# Editing a Minibinder Against a HEAT Repeat Protein

The target is a HEAT repeat-containing protein from Toxoplasma gondii, and the sequence shown may be one domain of it.

Target sequence: MHSVSFQPLTTEFGVRWAVEILLPRLRQVFFVGGSGKDSRSNGLDPLASLPQGRPSSSYLERIAVLHAVPKLAGVFSASETENHLLPFLLAALKDEVPNVKFTGAEVVRVMLSSKTLPSTAYTTDEIIPALKSLANDSDVDVRFCSQLALAAARS

Starting binder, the first reference: MTKEQKEAILSIAEILFGDRVRKYLEKFLEKNDDDFKSVLKAIEEYYSDYYSNIIFKIVIKEFEKA

A model of the two together, with the target as the first chain:
Amino acid sequence: MHSVSFQPLTTEFGVRWAVEILLPRLRQVFFVGGSGKDSRSNGLDPLASLPQGRPSSSYLERIAVLHAVPKLAGVFSASETENHLLPFLLAALKDEVPNVKFTGAEVVRVMLSSKTLPSTAYTTDEIIPALKSLANDSDVDVRFCSQLALAAARS
Amino acid sequence: MTKEQKEAILSIAEILFGDRVRKYLEKFLEKNDDDFKSVLKAIEEYYSDYYSNIIFKIVIKEFEKA
């Protein structure tokens, strides 16, 4: 029988699975965080005890999500990229953690270089202004990565 | 794992990690037990990158729920 082992033309099925299974989980990881709101909303006394909340594990998961964005953009349409992926980038550029901010800027630069960043109002009115704000950030790596992304956008 | 689950995992692995990882997993699934724990362990041994492993673990856990 032909193609018994695998279907190399199943990229469309992989995209379907990514949209239906992976994206909802990535949104949960990125926008809710690893600890979840329920554990802290229960705090009569204990809530004050969580100085560890976001930095060590939650921001690392946000960075991991950002690394998946350009890979998914490579198989998504421009509309799918704008609707499902660009919100991660915009949120990253506004994140409190410098490592998330400069990773977001680097991903924008990568997507510009690979031509997977849609040229829509979302990019010109949201992404580019956020990058311009980061070019004045207090963190040197954030300024460097945002300036590189802005340079890529001008070329 | 069902045939459909294997195809989905291989497609997602190709999208996220590239053709080399997909081909590694294809060979692994032909020669070994095809349970979700074995696939996760195989990827962790192939990749040492922390972020890639986080994402693949998320993928595998979603398939385990199904």

Every structure and every change in binding described here is a model's computation, not a laboratory measurement.

## Step 1: K3R/I54L/E62R

What would you expect if K3R/I54L/E62R were applied to the starting binder and then tested against the target? K3 is in helix 1; I54 and E62 are in helix 4.

Prediction: Expect much weaker binding. The reference stays as it is. In the reference, the binder's E62 forms a salt bridge with the target's R25, and I54 rests against the target's A64, while K3 has no lasting contact. With the edits, the model finds no placement it trusts, so there are no new contacts to compare. E62R is the likeliest cause, since it sets a positive charge where a negative one met R25, but the three edits are not separated.

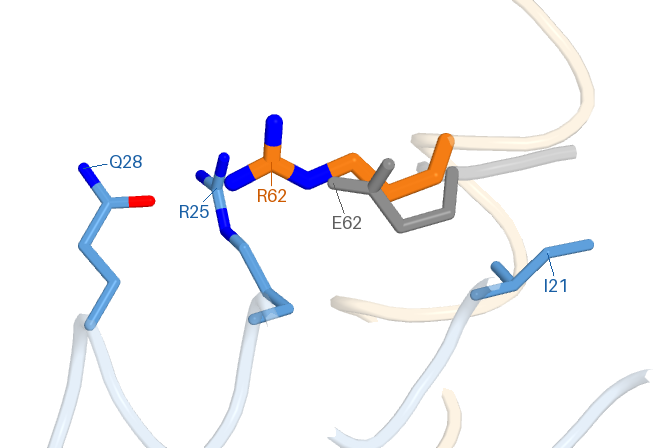
Close-up of E62R laid onto the earlier design's pose, with the old side chain in gray, the new one in orange and the target's I21, R25 and Q28 in blue. Here and below, any dashes link polar atoms that lie close in one sampled model; a bond that most other predictions lack is treated as absent in the text.

## Step 2: E7L/Y50E/I55V

Tell me if E7L/Y50E/I55V compromises binding. Position 7 is in helix 1, and positions 50 and 55 are in helix 4.

Prediction: No, binding is about as strong as before. The reference does not change. The binder's E7 only grazes the target's Q7, whereas L7 sits against the target's F13, a greasy side chain meeting an aromatic one. Y50 has a marginal contact with the target's L60, and E50 has none that lasts. I55 touches the target's A64 and V65; V55 keeps A64 and swaps V65 for A68. Elsewhere, the binder's I58 also reaches the target's L26. These small gains and losses may simply offset one another.

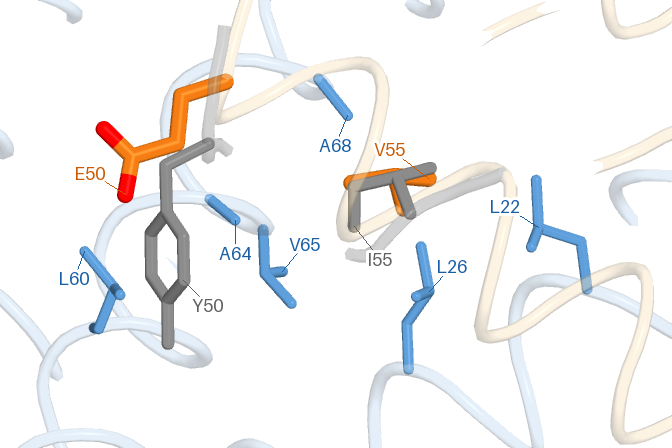
Close-up of Y50E and I55V, with the target's L22, L26, L60, A64, V65 and A68.

## Step 3: L16M

Which better describes the L16M variant, changed in helix 1: a stronger binder than the reference, or a weaker one?

Prediction: A weaker one. L16 stays in the reference. Its backbone hydrogen-bonds to the target's K71, and M16 keeps that bond. The methionine side chain even adds contacts with the target's A68 and K71, and the binder's I58 gains one with L26. On contacts alone this looks like an improvement, so they do not explain the predicted loss. It is a useful warning that more contacts need not mean tighter binding.

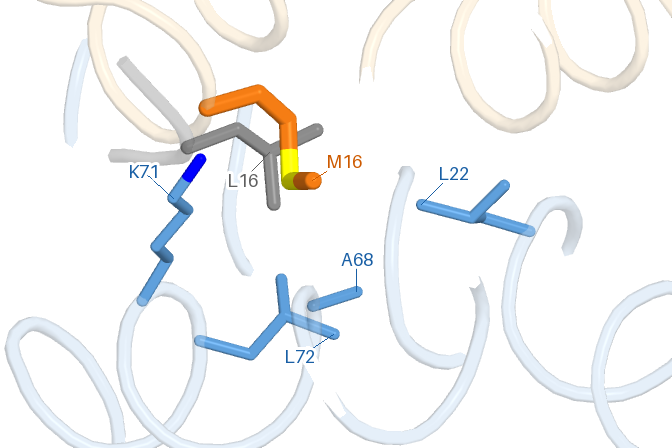
Close-up of L16M, with the target's L22, A68, K71 and L72.

## Step 4: I15Y

Does the I15Y variant, also changed in helix 1, still hold onto the target as well as before?

Prediction: No, it is expected to hold on less well. I15 stays. In the reference this isoleucine nestles against the target's G14, L72 and V75, a mostly greasy patch. For Y15 the model gives no dependable placement, so its contacts cannot be read. Tyrosine is bulkier than isoleucine and carries a polar hydroxyl, and one or both of those features probably suits this patch poorly.

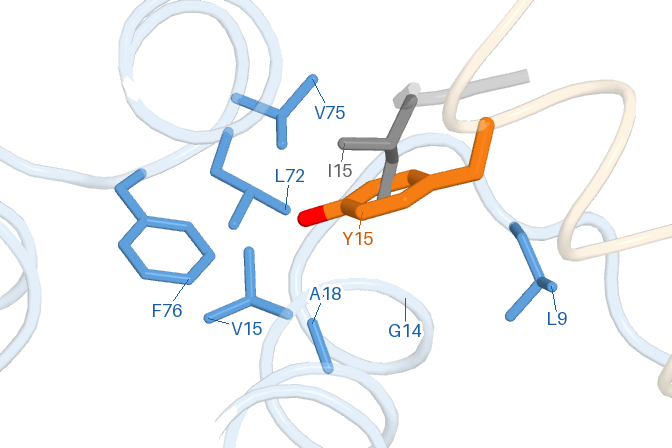
Close-up of I15Y, with the target's L9, G14, V15, A18, L72, V75 and F76.

## Step 5: L16K

What would you expect if L16K were applied to the binder and then tested against the target? This is the helix 1 position from step 3, with a different replacement.

Prediction: Expect much weaker binding. The reference again keeps L16. The leucine's backbone bonds to the target's K71, but with K16 the model no longer places the binder reliably. Lysine brings a positive charge close to another positive charge, K71, and that repulsion probably contributes. The uncharged methionine of step 3 is also predicted to be worse, though by less, so charge cannot be the whole story at this position.

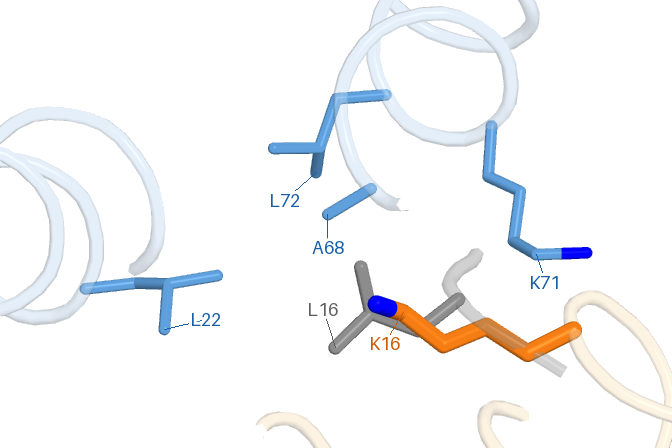
Close-up of L16K, with the target's L22, A68, K71 and L72.

## Step 6: K3L/E30H/I55V

Tell me if K3L/E30H/I55V compromises binding. The edits fall in helices 1, 2 and 4, in that order.

Prediction: No, binding is roughly unchanged. The reference stays as it is. Position 3 has no lasting target contact before or after. E30 has none either, but H30 touches the target's F6. V55 keeps the contact with the target's A64 and loses the one with V65. The whole binder also shifts: its I12 gains L22 and its I58 gains V29, while F63 lets go of W17. With the pose moving, no single edit can be given a share of the result.

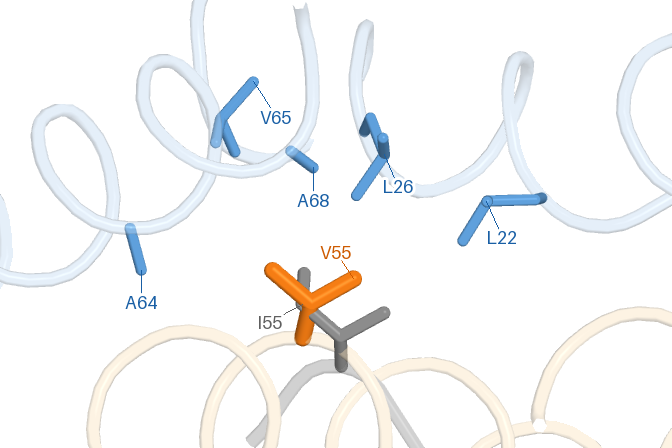
Close-up of I55V, with the target's L22, L26, A64, V65 and A68.

## Step 7: E14N/I55V/I58F

Which better describes the E14N/I55V/I58F variant: a stronger binder than the reference, or a weaker one? Position 14 is in helix 1; the other two are in helix 4.

Prediction: A stronger binder. All three edits are carried forward. The binder's I58 touches only the target's R25, while F58 reaches R25, L26, V29 and E61. V55 rests against the target's A64 and A68, and position 14 makes no lasting contact either way. The pose shifts too, so that the binder's E4, E7 and S11 now meet the target's W17 while F63 leaves it. The larger aromatic ring at 58 plausibly helps by covering more surface, but it is not tested alone.

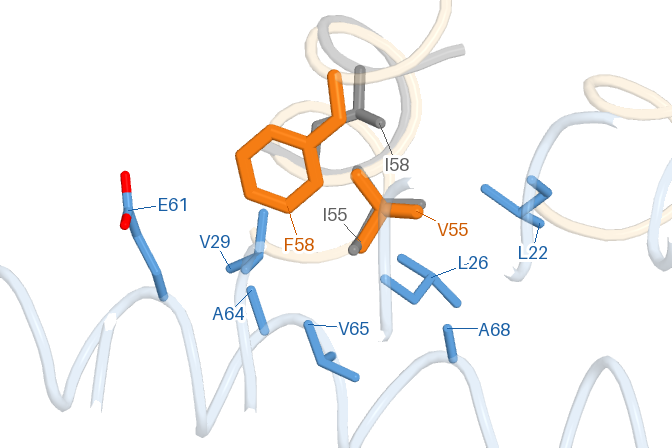
Close-up of I55V and I58F, with the target's L22, L26, V29, E61, A64, V65 and A68.

## Step 8: E7L

Does the E7L variant, a single edit in helix 1, still hold onto the target as well as before?

Prediction: No, it is expected to hold on less well. E7 stays in the reference. There it touches the target's F13 and W17, and L7 keeps only F13. Nearby, the binder's S11 loses W17, and its I12 loses I21 and L22. This broader loosening along helix 1 is the probable reason. The same edit is part of the neutral set in step 2, so its effect seems to depend on its surroundings.

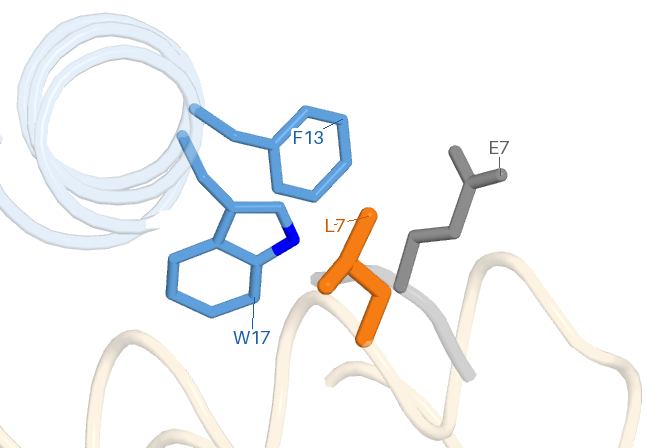
Close-up of E7L, with the target's F13 and W17.

## Step 9: K61E

What would you expect if K61E, in helix 4, were applied to the binder and then tested against the target?

Prediction: Expect stronger binding. E61 joins the reference. K61 has no lasting target contact, whereas E61 forms a salt bridge with the target's R25. Swapping a positive charge for a negative one near an arginine is the likely source of the gain. Other contacts rearrange: the binder's A8 gains F13, E62 gains I21, and S11 hydrogen-bonds to the backbone of T10, while E7 and S11 lose W17 and I12 loses I21.

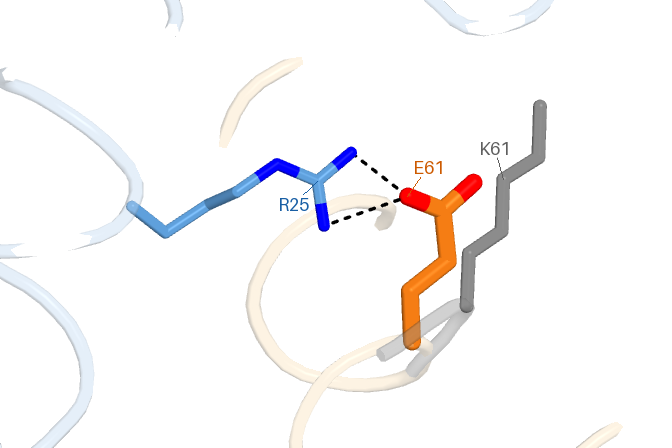
Close-up of K61E, with the target's R25.

## Step 10: F63V

Tell me if F63V, near the end of helix 4, compromises binding.

Prediction: It doesn't; it strengthens binding by a large margin. V63 joins the reference. Both the old phenylalanine and the new valine rest against the target's W17. The binder's I12 gains the target's A18, and F58 loses L26. One gain and one loss do not account for so large a change. The smaller side chain may simply fit better beside the bulky tryptophan, but the contact list cannot confirm it.

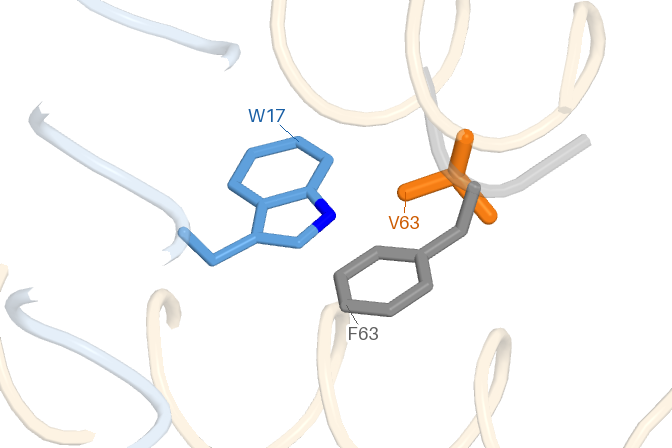
Close-up of F63V, with the target's W17.

## Step 11: E7L/I12M/A66M

Which better describes the E7L/I12M/A66M variant: a stronger binder than the reference, or a weaker one? Two edits are in helix 1, and the third is at the binder's last residue.

Prediction: A stronger binder. All three edits are carried forward. L7 holds the target's F13 just as E7 does, and M12 keeps I12's contacts with G14, W17 and A18. The one new contact comes from M66, which reaches the target's W17 where A66 touches nothing lasting. That longer, greasy side chain is a plausible contributor, though the edits are not separated. E7L alone is predicted to hurt in step 8, but there E7 also touches W17, a contact already gone from this reference.

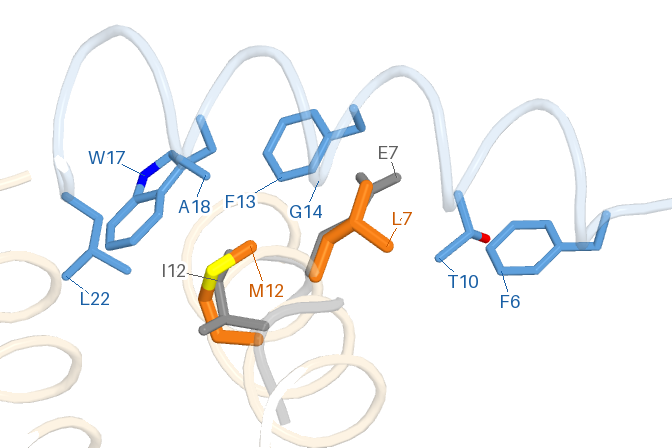
Close-up of E7L and I12M, with the target's F6, T10, F13, G14, W17, A18 and L22.

## Step 12: D19E/D34E/S52D

Does the D19E/D34E/S52D variant still hold onto the target as well as before? The positions lie in helix 2, a loop and helix 4.

Prediction: Yes, about as well. The reference does not change. Positions 19 and 34 have no lasting target contact before or after. The binder's S52 hydrogen-bonds to the target's K71, and D52 replaces that with a salt bridge. L7 also gains T10 and Y51 gains L60, while A8 loses F13. Either way K71 has a partner at position 52, which may be why little changes.

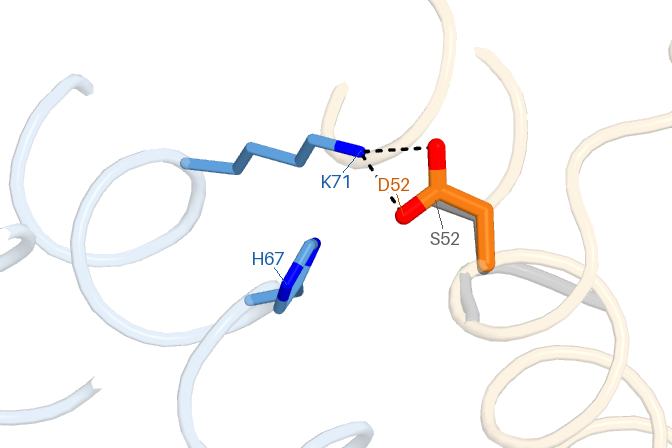
Close-up of S52D, with the target's H67 and K71.

## Step 13: D49L

What would you expect if D49L, in the loop before helix 4, were applied to the binder and then tested against the target?

Prediction: Expect much weaker binding. D49 stays. It forms a salt bridge with the target's K71, and L49 has no lasting contact at all. The binder's L16 gains A68 and L72, but F58 loses E61. Leucine cannot pair with a charged lysine, and losing that pairing is the likely cause; the extra greasy contacts evidently do not make up for it in the model.

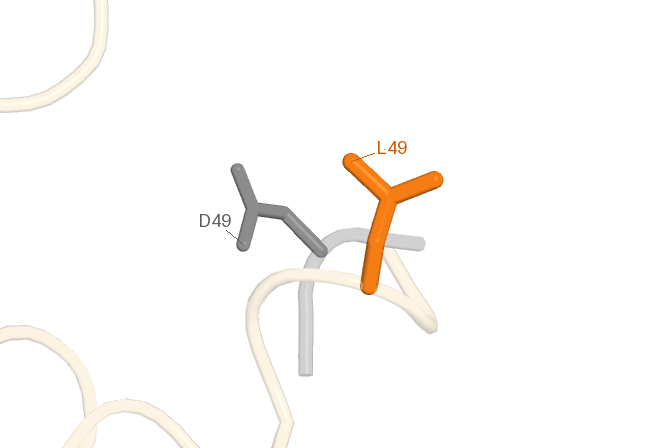
Close-up of D49L, the old binder laid onto the new pose, with no target residue close enough to be drawn.

## Step 14: V63F

Tell me if V63F, which reverses the helix 4 edit of step 10, compromises binding.

Prediction: Yes, binding is compromised. V63 stays. Both side chains touch the target's W17, as before. With F63, the binder's F58 regains L26, but E4 loses F13 and E62 loses W17. The result agrees with step 10: valine is favored in both directions of the swap, probably because of its smaller size.

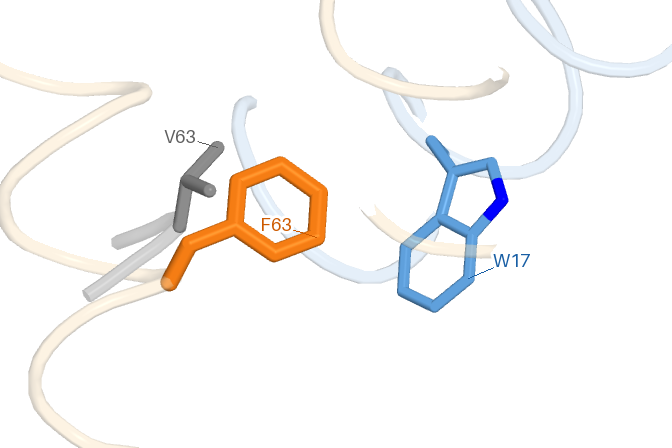
Close-up of V63F, with the target's W17.

## Step 15: I43V

Which better describes the I43V variant, changed in helix 3: a stronger binder than the reference, or a weaker one?

Prediction: Neither; it is expected to bind about equally well. The reference keeps I43. Neither side chain has a lasting target contact, and the edit is a small one between two greasy residues. The binder's A8 loses the target's F13, with no clear cost.

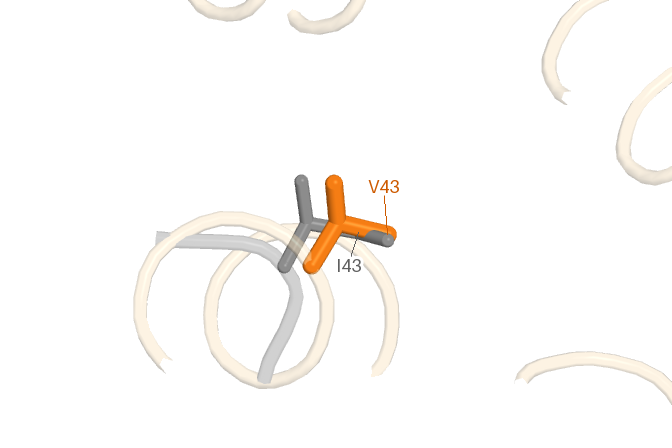
Close-up of I43V, with no target residue close enough to be drawn.

## Step 16: D34Q/I43V/S48V

Does the D34Q/I43V/S48V variant still hold onto the target as well as before? Positions 34 and 48 are in loops, and 43 is in helix 3.

Prediction: Yes, just about as well. The reference stays as it is. None of the three positions has a lasting target contact before or after, which fits the lack of any clear change.

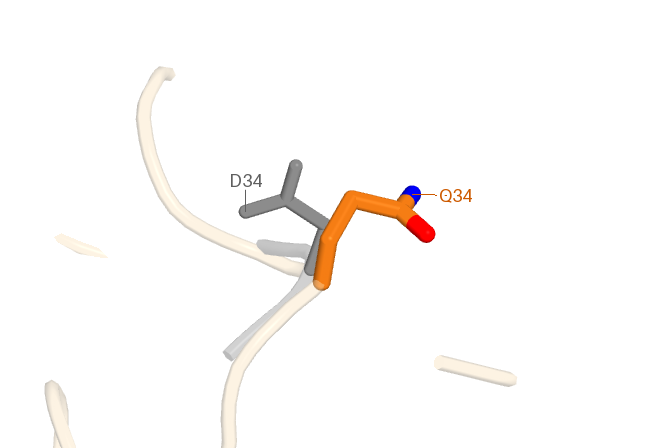
Close-up of D34Q, with no target residue close enough to be drawn.

## The final design

The best design is the one from step 11. It carries E7L, I12M, E14N, I55V, I58F, K61E, F63V and A66M, and is predicted to bind far more strongly than the starting binder.

Final binder: MTKEQKLAILSMANILFGDRVRKYLEKFLEKNDDDFKSVLKAIEEYYSDYYSNIVFKFVIEEVEKM

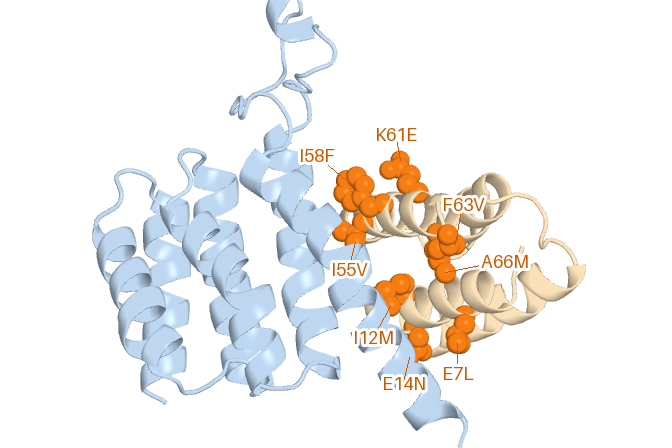
The whole final complex, with the target in pale blue, the binder in pale orange and the side chains that differ from the start as orange spheres.

## What this target wants from a binder

The predictions favor negative charge facing the target's R25. E61 and E62 both pair with it in the final design. K61E alone gives a gain, and E62R belongs to a set that fares far worse, so positive side chains are best avoided here.

The target's K71 also wants a partner. D49 should stay acidic, since leucine there is predicted to be very costly. Position 52 seems to accept either serine or aspartate. Position 16 favors leucine: methionine is worse and lysine far worse.

Around the target's W17, moderately sized greasy side chains do well. V63 is favored over phenylalanine in both tests. M12 and M66 also touch W17, but they arrive together with L7, so their separate worth is unknown, and L7 appears to depend on context.

Position 15 favors isoleucine over tyrosine against L72 and V75. At 58, phenylalanine spreads over R25, V29 and E61 and is a promising choice, though never tested alone. Valine at 55 appears only in sets that hold steady or improve.

Positions 34 and 43 touch nothing on the target and tolerate the changes tried, so they offer little leverage on binding.